Reshaping a minibinder for an archaeal alkyl sulfatase domain

The surface this binder covers is mostly helical. Leucines, isoleucines and a tyrosine offer nonpolar footholds, and among them lie many charged side chains, especially arginines and lysines. It belongs to an alkyl sulfatase C-terminal domain-containing protein from a Euryarchaeota archaeon.

Target sequence: MEIGEELRRTIEKFVGEVNNNERVQKLIRKWSSVVNIWGRDIDEGYILEVQNGKVISVRKAASKDDATVKVIGDTATLIRMFNGKEKIAHLYLDGVIETYGSERDQIVLDAIARLLWS

Starting binder, 92 residues: MIDPEEVILEILKRSLGEDEAEAMYDEMKKSPLFSSIIDAVRSKQPKSAEELTDALARALFVAMFGGRFGGPDDILIEGLVEVIDAADDYED

Computed backbone of the complex, before any changes:
């Protein structure tokens, strides 16, 4: 299986977990954002479109700049992170991934992960 | 200046109802990071709910992503994110 396809499947699984987790849905019900998850080693990524707490679309990103909210890293790292094996804030602190966007949007991304996998 | 603790609790009450909000607030206060975050918000001298939630988002971001603590407790995060997301409904 190509690693880009593994990333896509990982992201789609994550989206299903976000959309079906009651605690996450309660927390983010007023949150709308567009998030680019970008594998920098393969120049490939996926856009999550979020409206009122629901991820309504997952599409292939046109570039790393296809959204202002971004999570950029090596694809293998992103796969582990979006499977709950690595923490966003720890990877950010260690410089392993880059996160961009408003502080509010970045906080919400980390909070989602914590509710899903803590 | 707006009192951050009073506004946080009021927003939680409006969002979650009084019983759940008070229970969550009591748990949030147990975190040693809560007073640190409140102090950071107070230092910005917010004059509106919007300014307060902006200062709160920045303080929470530093706590989660800045590396000094390993991150706030889940309850503190949940409570503060609820406040940040619900603040535009705050009025009186």
């Amino acid at each position: 299986m190509e690693i880009g396809e593994e990333l896509r499947r990982t992201i789609e699984k994550f989206v299903g977990e976000v959309n079906n987790n009651e605690r996450v849905q309660k927390l983010i019900r007023k949150w709308s954002s567009v998030v680019n998850i970008w594998g920098r080693d393969i120049d490939e990524g996926y856009i999550l479109e979020v409206q009122n707490g629901k991820v309504i679309s997952v599409r292939k990103a046109a570039s790393k700049d296809d959204a202002t909210v971004k999570v950029i890293g090596d694809t293998a790292t992103l796969i582990r992170m979006f499977n709950g094996k690595e923490k966003i804030a720890h990877l950010y602190l260690d410089g392993v991934i880059e996160t961009y966007g408003s502080e509010r949007d970045q906080i919400v991304l980390d909070a989602i992960a914590r509710l899903l996998w803590s | 200046m707006i009192d951050p603790e009073e506004v946080i609790l009021e927003i939680l009450k409006r969002s979650l109802g009084e019983d759940e909000a008070e229970a969550m607030y009591d748990e949030m206060k147990k975190s040693p990071l809560f007073s640190s975050i409140i102090d950071a918000v107070r230092s910005k001298q917010p004059k509106s709910a919007e300014e307060l939630t902006d200062a709160l988002a920045r303080a929470l971001f530093v706590a989660m992503f800045g590396g000094r603590f390993g991150g706030p407790d889940d309850i503190l995060i949940e409570g503060l994110v609820e406040v940040i997301d619900a603040a535009d409904d705050y009025e009186d």

Every structure and outcome here is a computed prediction, and none rests on a binding measurement.

At the start, the binder's fourth helix lays L60, F61, M64 and F65 against the target around Y92 and I107. Its fifth helix runs across the target's L27, R104, R114 and L115, with acidic side chains reaching for nearby positive charges. In each round a script makes one or more substitutions in the parent, meaning the best design so far.

1. The binder with E to H at position 78 is predicted to underperform the parent. In the fifth helix, E78 forms a salt bridge with the target's R23 and rests against L27 and L115. Histidine keeps only the L115 contact. Giving up the charge pair and the L27 packing together probably accounts for the decline, and the starting design remains the parent.

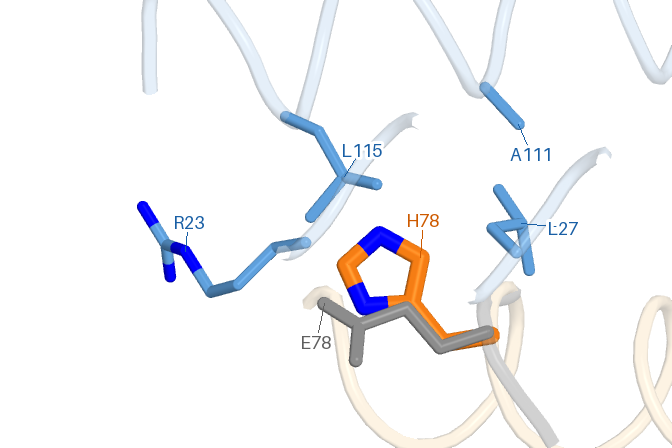
E to H at position 78 near the target's R23, L27 and L115, with the old side chain in gray, the new one in orange and target residues in blue. These views use one predicted model apiece and draw its polar contacts as dashes; the discussion ignores those that don't recur across predictions.

2. This round combines R to Y at position 58, F to T at position 61 and D to H at position 89. Of the two designs, the parent is by far the better predicted binder. Its R58 pairs with the target's E103, its D89 pairs with K30, and its F61 lies against E103, Q106 and I107. The variant cannot be placed on the target with confidence. Losing charge pairs and a broad aromatic surface could each hurt, but their effects cannot be separated here.

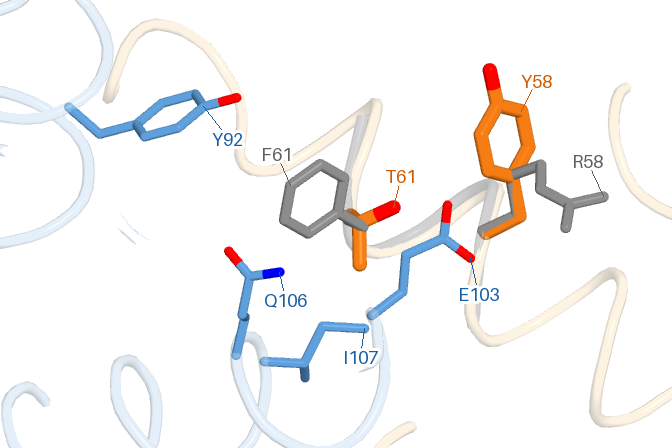
F to T at position 61 and R to Y at position 58, with the variant laid onto the parent's pose beside the target's Y92, E103, Q106 and I107.

3. Against the parent, I to G at position 84 is predicted to leave a much poorer binder. I84 sits in the fifth helix and leans on the target's R104, whereas the glycine variant has no reliable binding pose. Glycine removes the side chain and also tends to loosen helices, so the damage may extend to the binder's own fold.

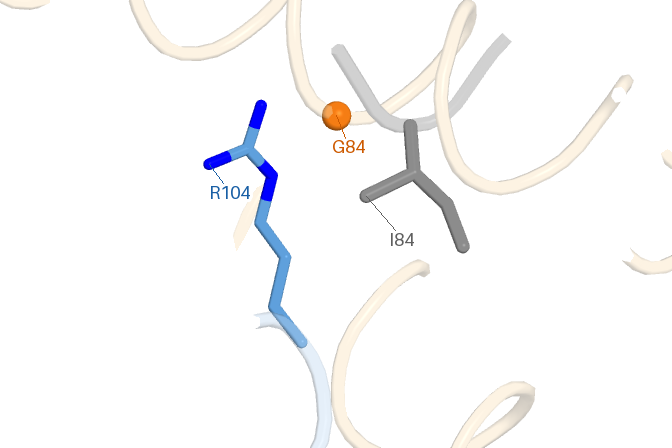
I to G at position 84, next to the target's R104.

4. The binder with F to L at position 65 is expected to fall far short of the parent. From the fourth helix, F65 nestles among the target's I88, A89, Y92, Q106 and D110. With leucine, the complex becomes uncertain. Both residues are hydrophobic, which suggests that this site needs the size and flat shape of the ring as well.

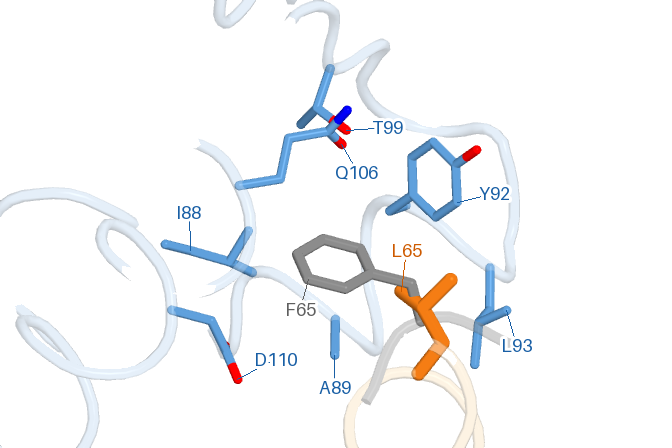
F to L at position 65 among the target's I88, A89, Y92, Q106 and D110.

5. Between the parent and the variant with G to D at position 66, the prediction strongly favors the parent. G66, at the end of the fourth helix, only grazes the target's L93, and with aspartate no dependable pose emerges. So light a contact explains little. There may be no room for a charged side chain beside that leucine, or the backbone may need glycine to turn out of the helix.

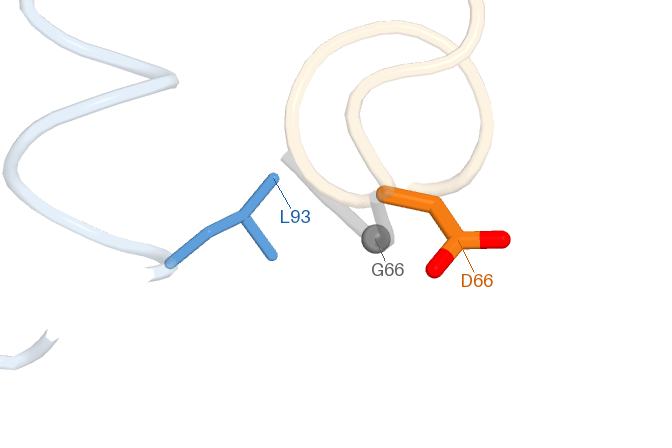
G to D at position 66, beside the target's L93.

6. Against the parent, G to S at position 67 is predicted to give a better binder. The glycine, in the loop between the fourth and fifth helices, has no consistent contact with the target, and serine merely brushes L93. Next door, however, the binder's R68 gains a salt bridge with the target's D94. Serine is less flexible than glycine and may settle the loop so that the arginine can reach its partner. This variant becomes the parent.

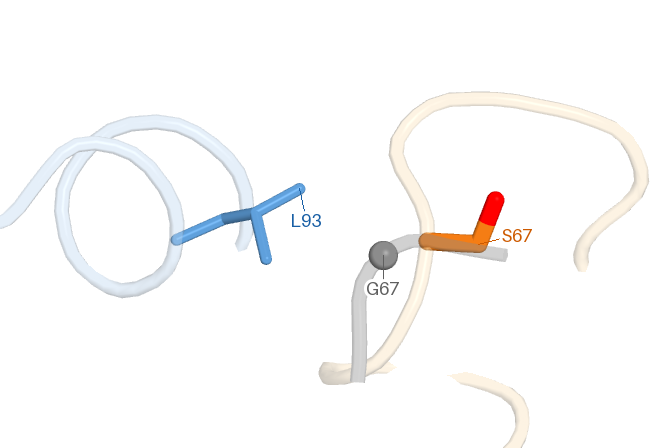
G to S at position 67, near the target's L93.

7. The binder with F to L at position 65, E to A at position 78 and D to Y at position 85 is predicted to underperform the parent by a wide margin. L65 retains only the target's Y92 from the site the phenylalanine filled. A78 loses R23 and L115 and scarcely reaches L27. Y85 trades a salt bridge with R104 for a hydrogen bond to that residue's backbone and packing against K30, W31 and V108. Elsewhere, the binder's T53 and D54 engage the target's R104 and its S67 bonds to R114, while its R68 lets go of H90 and D94. The new contacts evidently do not compensate. Leucine at 65 is a suspect after round 4, though the other substitutions may contribute.

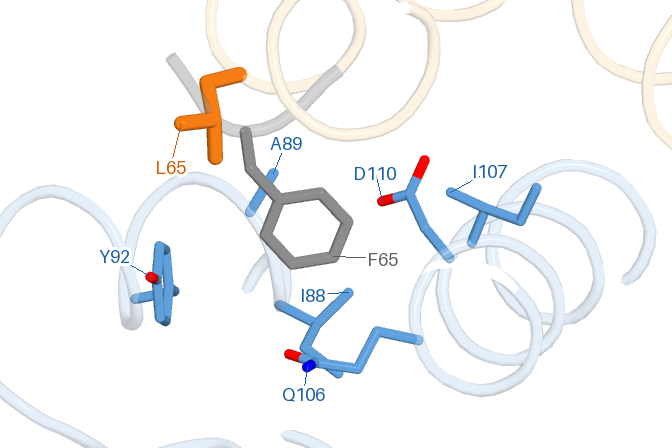
F to L at position 65, shown with the target's I88, A89, Y92, Q106, I107 and D110.

8. Of the parent and the variant with F to L at position 69, neither is clearly the better predicted binder. Neither side chain at this loop position keeps in touch with the target. The same swap that is so costly at position 65 makes little difference here, presumably because the ring has no site on the target to fill. The parent is kept.

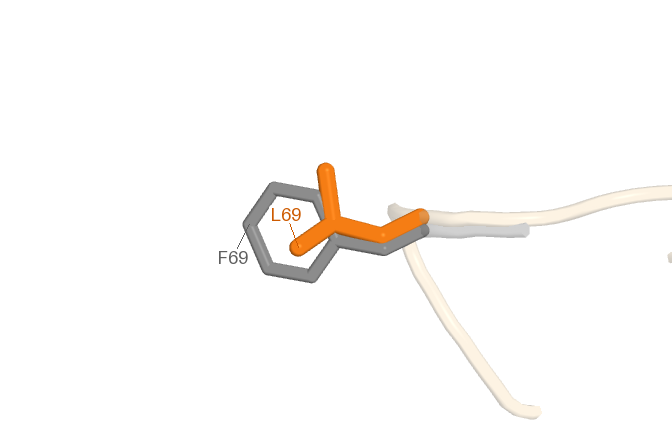
F to L at position 69, with no target residue close enough to draw.

9. Against the parent, E to Y at position 78 leaves predicted binding about unchanged. Tyrosine gives up the salt bridge with the target's R23 but stays against both L27 and L115, and the binder's D74 regains a pairing with R114 seen in the starting design. Histidine in round 1 lost L27 as well as the bridge, so the charge may be dispensable if both leucines stay covered, perhaps with help from D74. The parent keeps its glutamate.

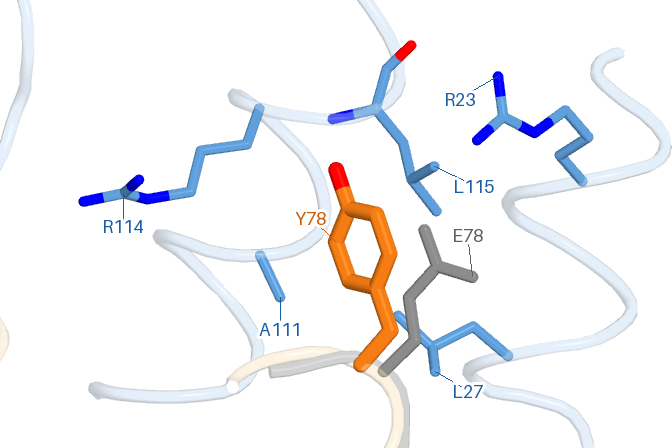
E to Y at position 78, facing the target's R23, L27, R114 and L115.

10. The binder with F to L at position 61, M to D at position 64 and E to D at position 78 is expected to do far worse than the parent. In the parent, F61 spans the target's Y92, E103, Q106 and I107, M64 lies on I107 and D110, and E78 reaches R23, L27 and L115. The variant yields no trustworthy pose. All three side chains get smaller, and position 64 would bring a negative charge close to the target's D110. That repulsion is plausible, but no single substitution can be blamed.

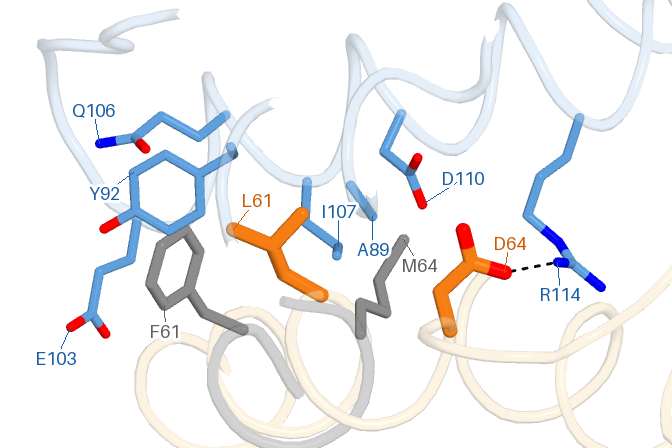
F to L at position 61 and M to D at position 64, near the target's Y92, E103, Q106, I107 and D110.

11. Set beside the variant with M to Y at position 64, the parent is much the better binder in the prediction. Methionine fits against the target's I107 and D110, while tyrosine leaves the binder without a convincing placement. A slim, flexible side chain can probably follow this surface in a way that a rigid ring or the short, charged aspartate of round 10 cannot.

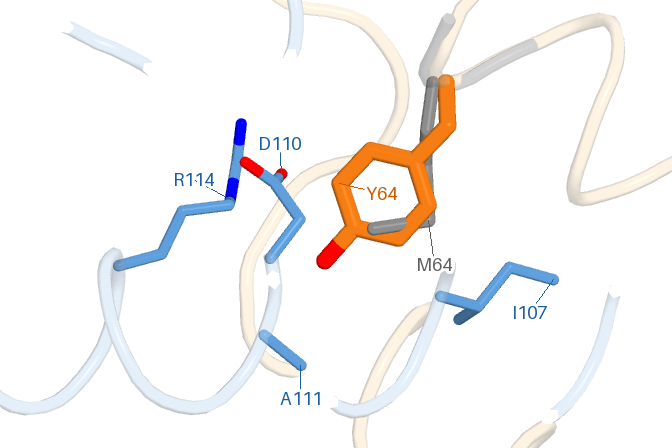
M to Y at position 64, by the target's I107, D110, A111 and R114.

12. Against the parent, R to L at position 68 is predicted to weaken binding sharply. From the loop, R68 packs against and hydrogen bonds to the target's H90, and it forms a salt bridge with D94. Leucine can make neither polar interaction and settles on L93 instead. That nonpolar contact seems a poor substitute, which supports the idea that the arginine lies behind the gain in round 6.

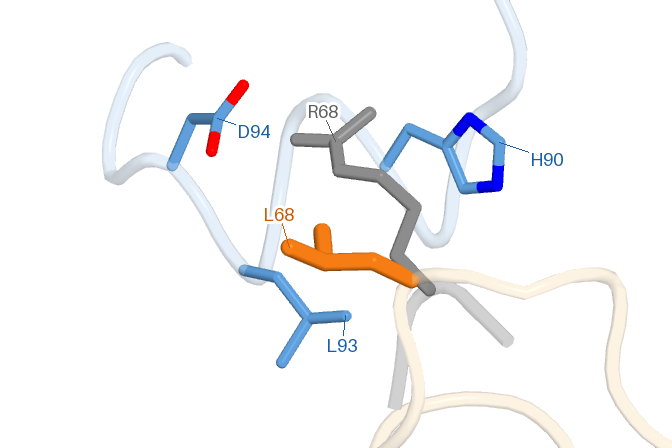
R to L at position 68, near the target's H90, L93 and D94.

13. The binder with S to F at position 67 is predicted to trail the parent badly. For all its size, phenylalanine skims the target's L93 just as serine does, and the neighboring binder residue R68 stops packing against H90. The ring may push the loop out of place. Taken with round 6, this suggests that position 67 acts mainly through how it presents the arginine.

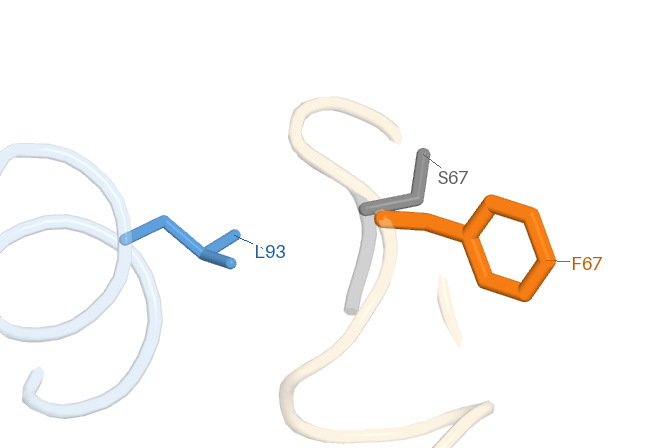
S to F at position 67, beside the target's L93.

14. Of the parent and the variant with L to Y at position 60, the parent is expected to bind far better. L60 in the fourth helix meets the target's I107, a natural pairing of branched nonpolar side chains. With tyrosine, the binder's position on the target is unresolved. As at position 64, the space may be too tight for a larger ring with a polar tip.

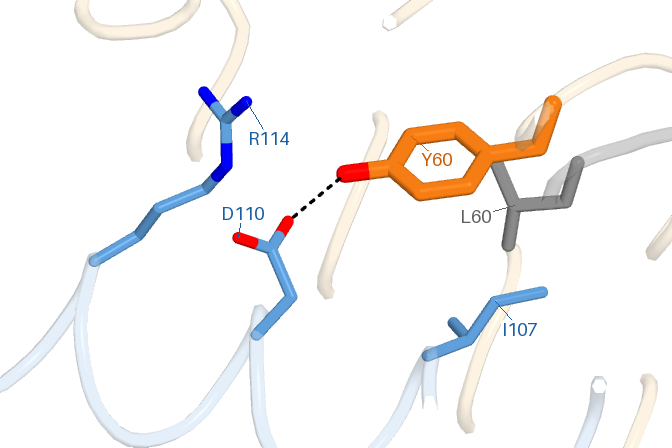
L to Y at position 60, near the target's I107, D110 and R114.

15. Against the parent, A to T at position 57 is predicted to improve binding. Alanine, also in the fourth helix, only just reaches the target's E103, R104 and I107. Threonine sits properly against E103 and R104. A small increase in size appears to close a gap, and a partly polar side chain suits these charged neighbors. This variant is the new parent.

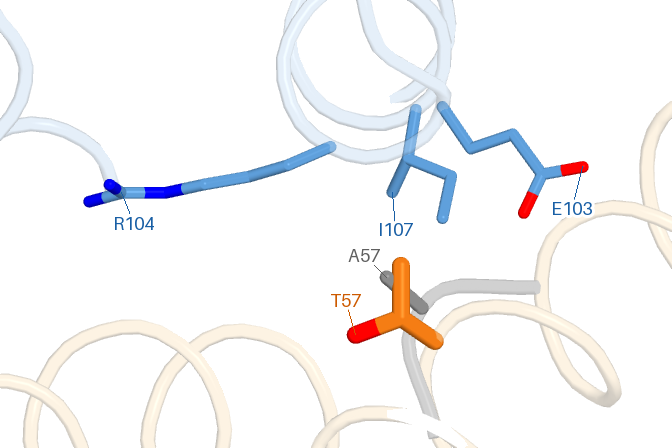
A to T at position 57, facing the target's E103, R104 and I107.

16. The binder with R to H at position 58, F to L at position 69 and D to L at position 74 is predicted to outbind the parent. H58 replaces the salt bridge to the target's E103 with a hydrogen bond and close packing. L69 stays off the target, as in round 8. In this parent D74 makes only glancing contact with the target's R23 and S118, whereas L74 packs against R23, R114 and L115. The binder's M64 also gains contact with R114, and its F65 picks up I88 again. Leucine at 74 is an appealing explanation, since arginine has a nonpolar stem that it can cover, but it is never tested alone. All three substitutions are carried forward.

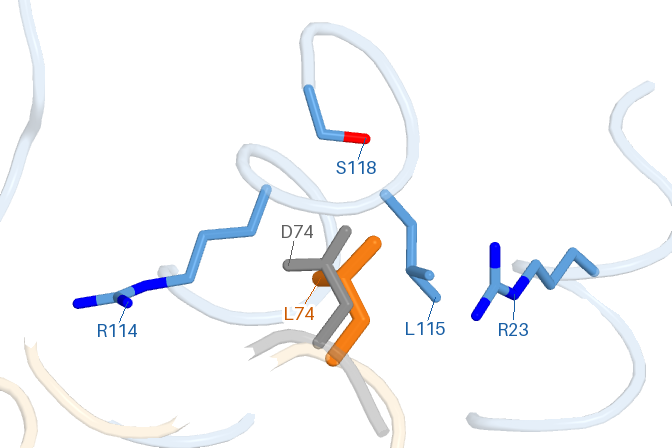
D to L at position 74, among the target's R23, R114, L115 and S118.

17. Next come G to D at position 70, G to D at position 71 and D to E at position 89. Neither this variant nor the parent has a clear predicted edge. In the loop, position 70 shifts from grazing the target's R114 to grazing H90, and position 71 stays clear. The binder's D89 no longer holds the target's K30 in this parent, and the longer glutamate restores the salt bridge and packs against it. The backbone of the binder's L69 bonds to H90 and R114, and its I84 returns to R104, but its M64 loses A111 and R114. Gains and losses may simply cancel, and the parent stays.

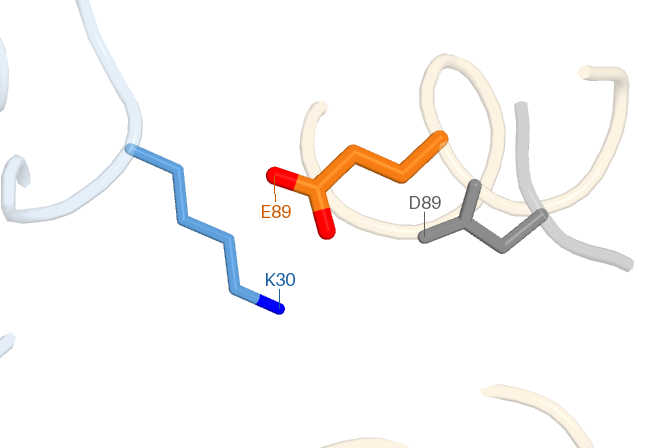
D to E at position 89 near the target's K30, with the old binder laid onto the new pose.

18. Against the parent, V to E at position 7 is predicted to leave binding essentially as it is. This position in the first helix makes no lasting contact with the target as either valine or glutamate, so the added charge has no evident partner there. The substitution is not kept.

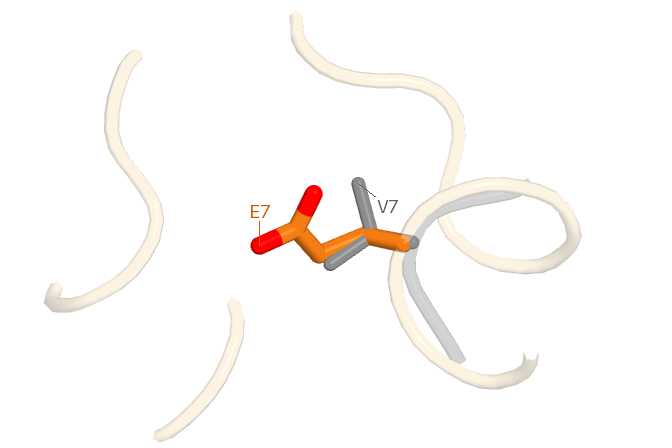
V to E at position 7, with no target residue near enough to show.

19. The binder with D to N at position 92 is expected to roughly match the parent. This is the binder's last residue, and neither side chain engages the target, which probably explains why removing the charge matters so little. The parent is retained.

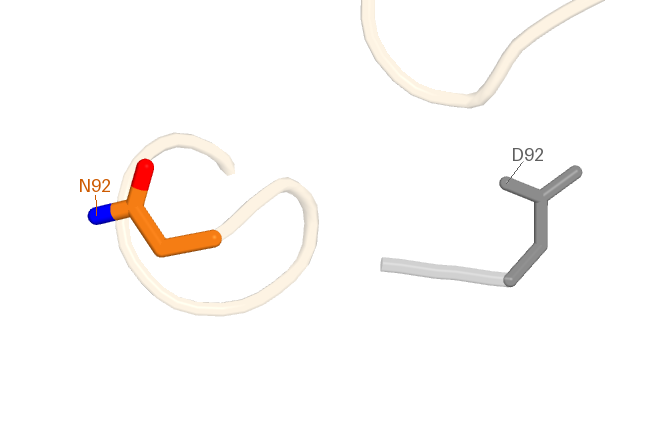
D to N at position 92, with the old binder laid onto the new pose and no target residue close enough to draw.

The best design overall comes from round 16. It has a confidently modelled interface and is predicted to bind far better than the starting design. It carries A to T at position 57, R to H at position 58, G to S at position 67, F to L at position 69 and D to L at position 74.

Final binder: MIDPEEVILEILKRSLGEDEAEAMYDEMKKSPLFSSIIDAVRSKQPKSAEELTDALTHALFVAMFGSRLGGPDLILIEGLVEVIDAADDYED

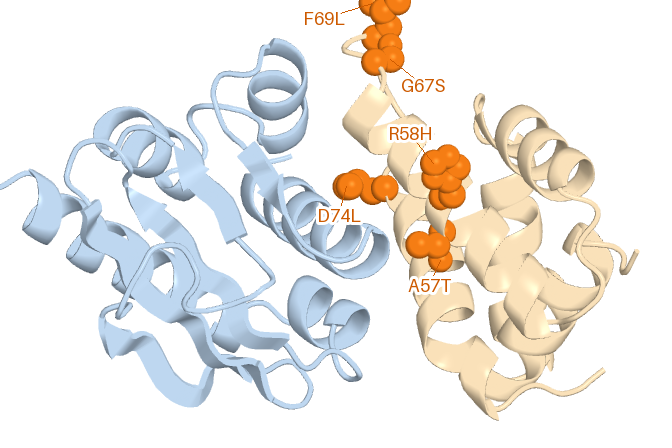
The final complex, with the target in pale blue, the binder in pale orange and the side chains that differ from the start as orange spheres.

Against this target, the predictions favor a closely fitted nonpolar face on the binder's fourth helix. They prefer leucine at 60 and flexible methionine at 64 over the target's I107, and phenylalanine at 65 in the site around I88, A89 and Y92. Phenylalanine at 61 belongs to the same face, although it is only ever changed alongside other residues. Where the target presents E103 and R104, a modest threonine at 57 is favored, and histidine at 58 is compatible.

In the loop, the predictions favor arginine at 68 for the target's H90 and D94, preceded by glycine at 66 and a small serine at 67. In the fifth helix, they favor a side chain at 78 that covers both of the target's L27 and L115, as glutamate and tyrosine do, along with isoleucine at 84 and probably leucine at 74. The binder's E20, E82 and D85 pair with the target's K26, R29 and R104, though their individual worth is untested. Binder positions 7, 69 and 92 tolerate the changes tried. The substitutions the predictions warn against are tyrosine at 60 or 64, a smaller side chain at 65, aspartate at 66, a bulky ring at 67, a nonpolar replacement for the arginine at 68, histidine at 78 and glycine at 84.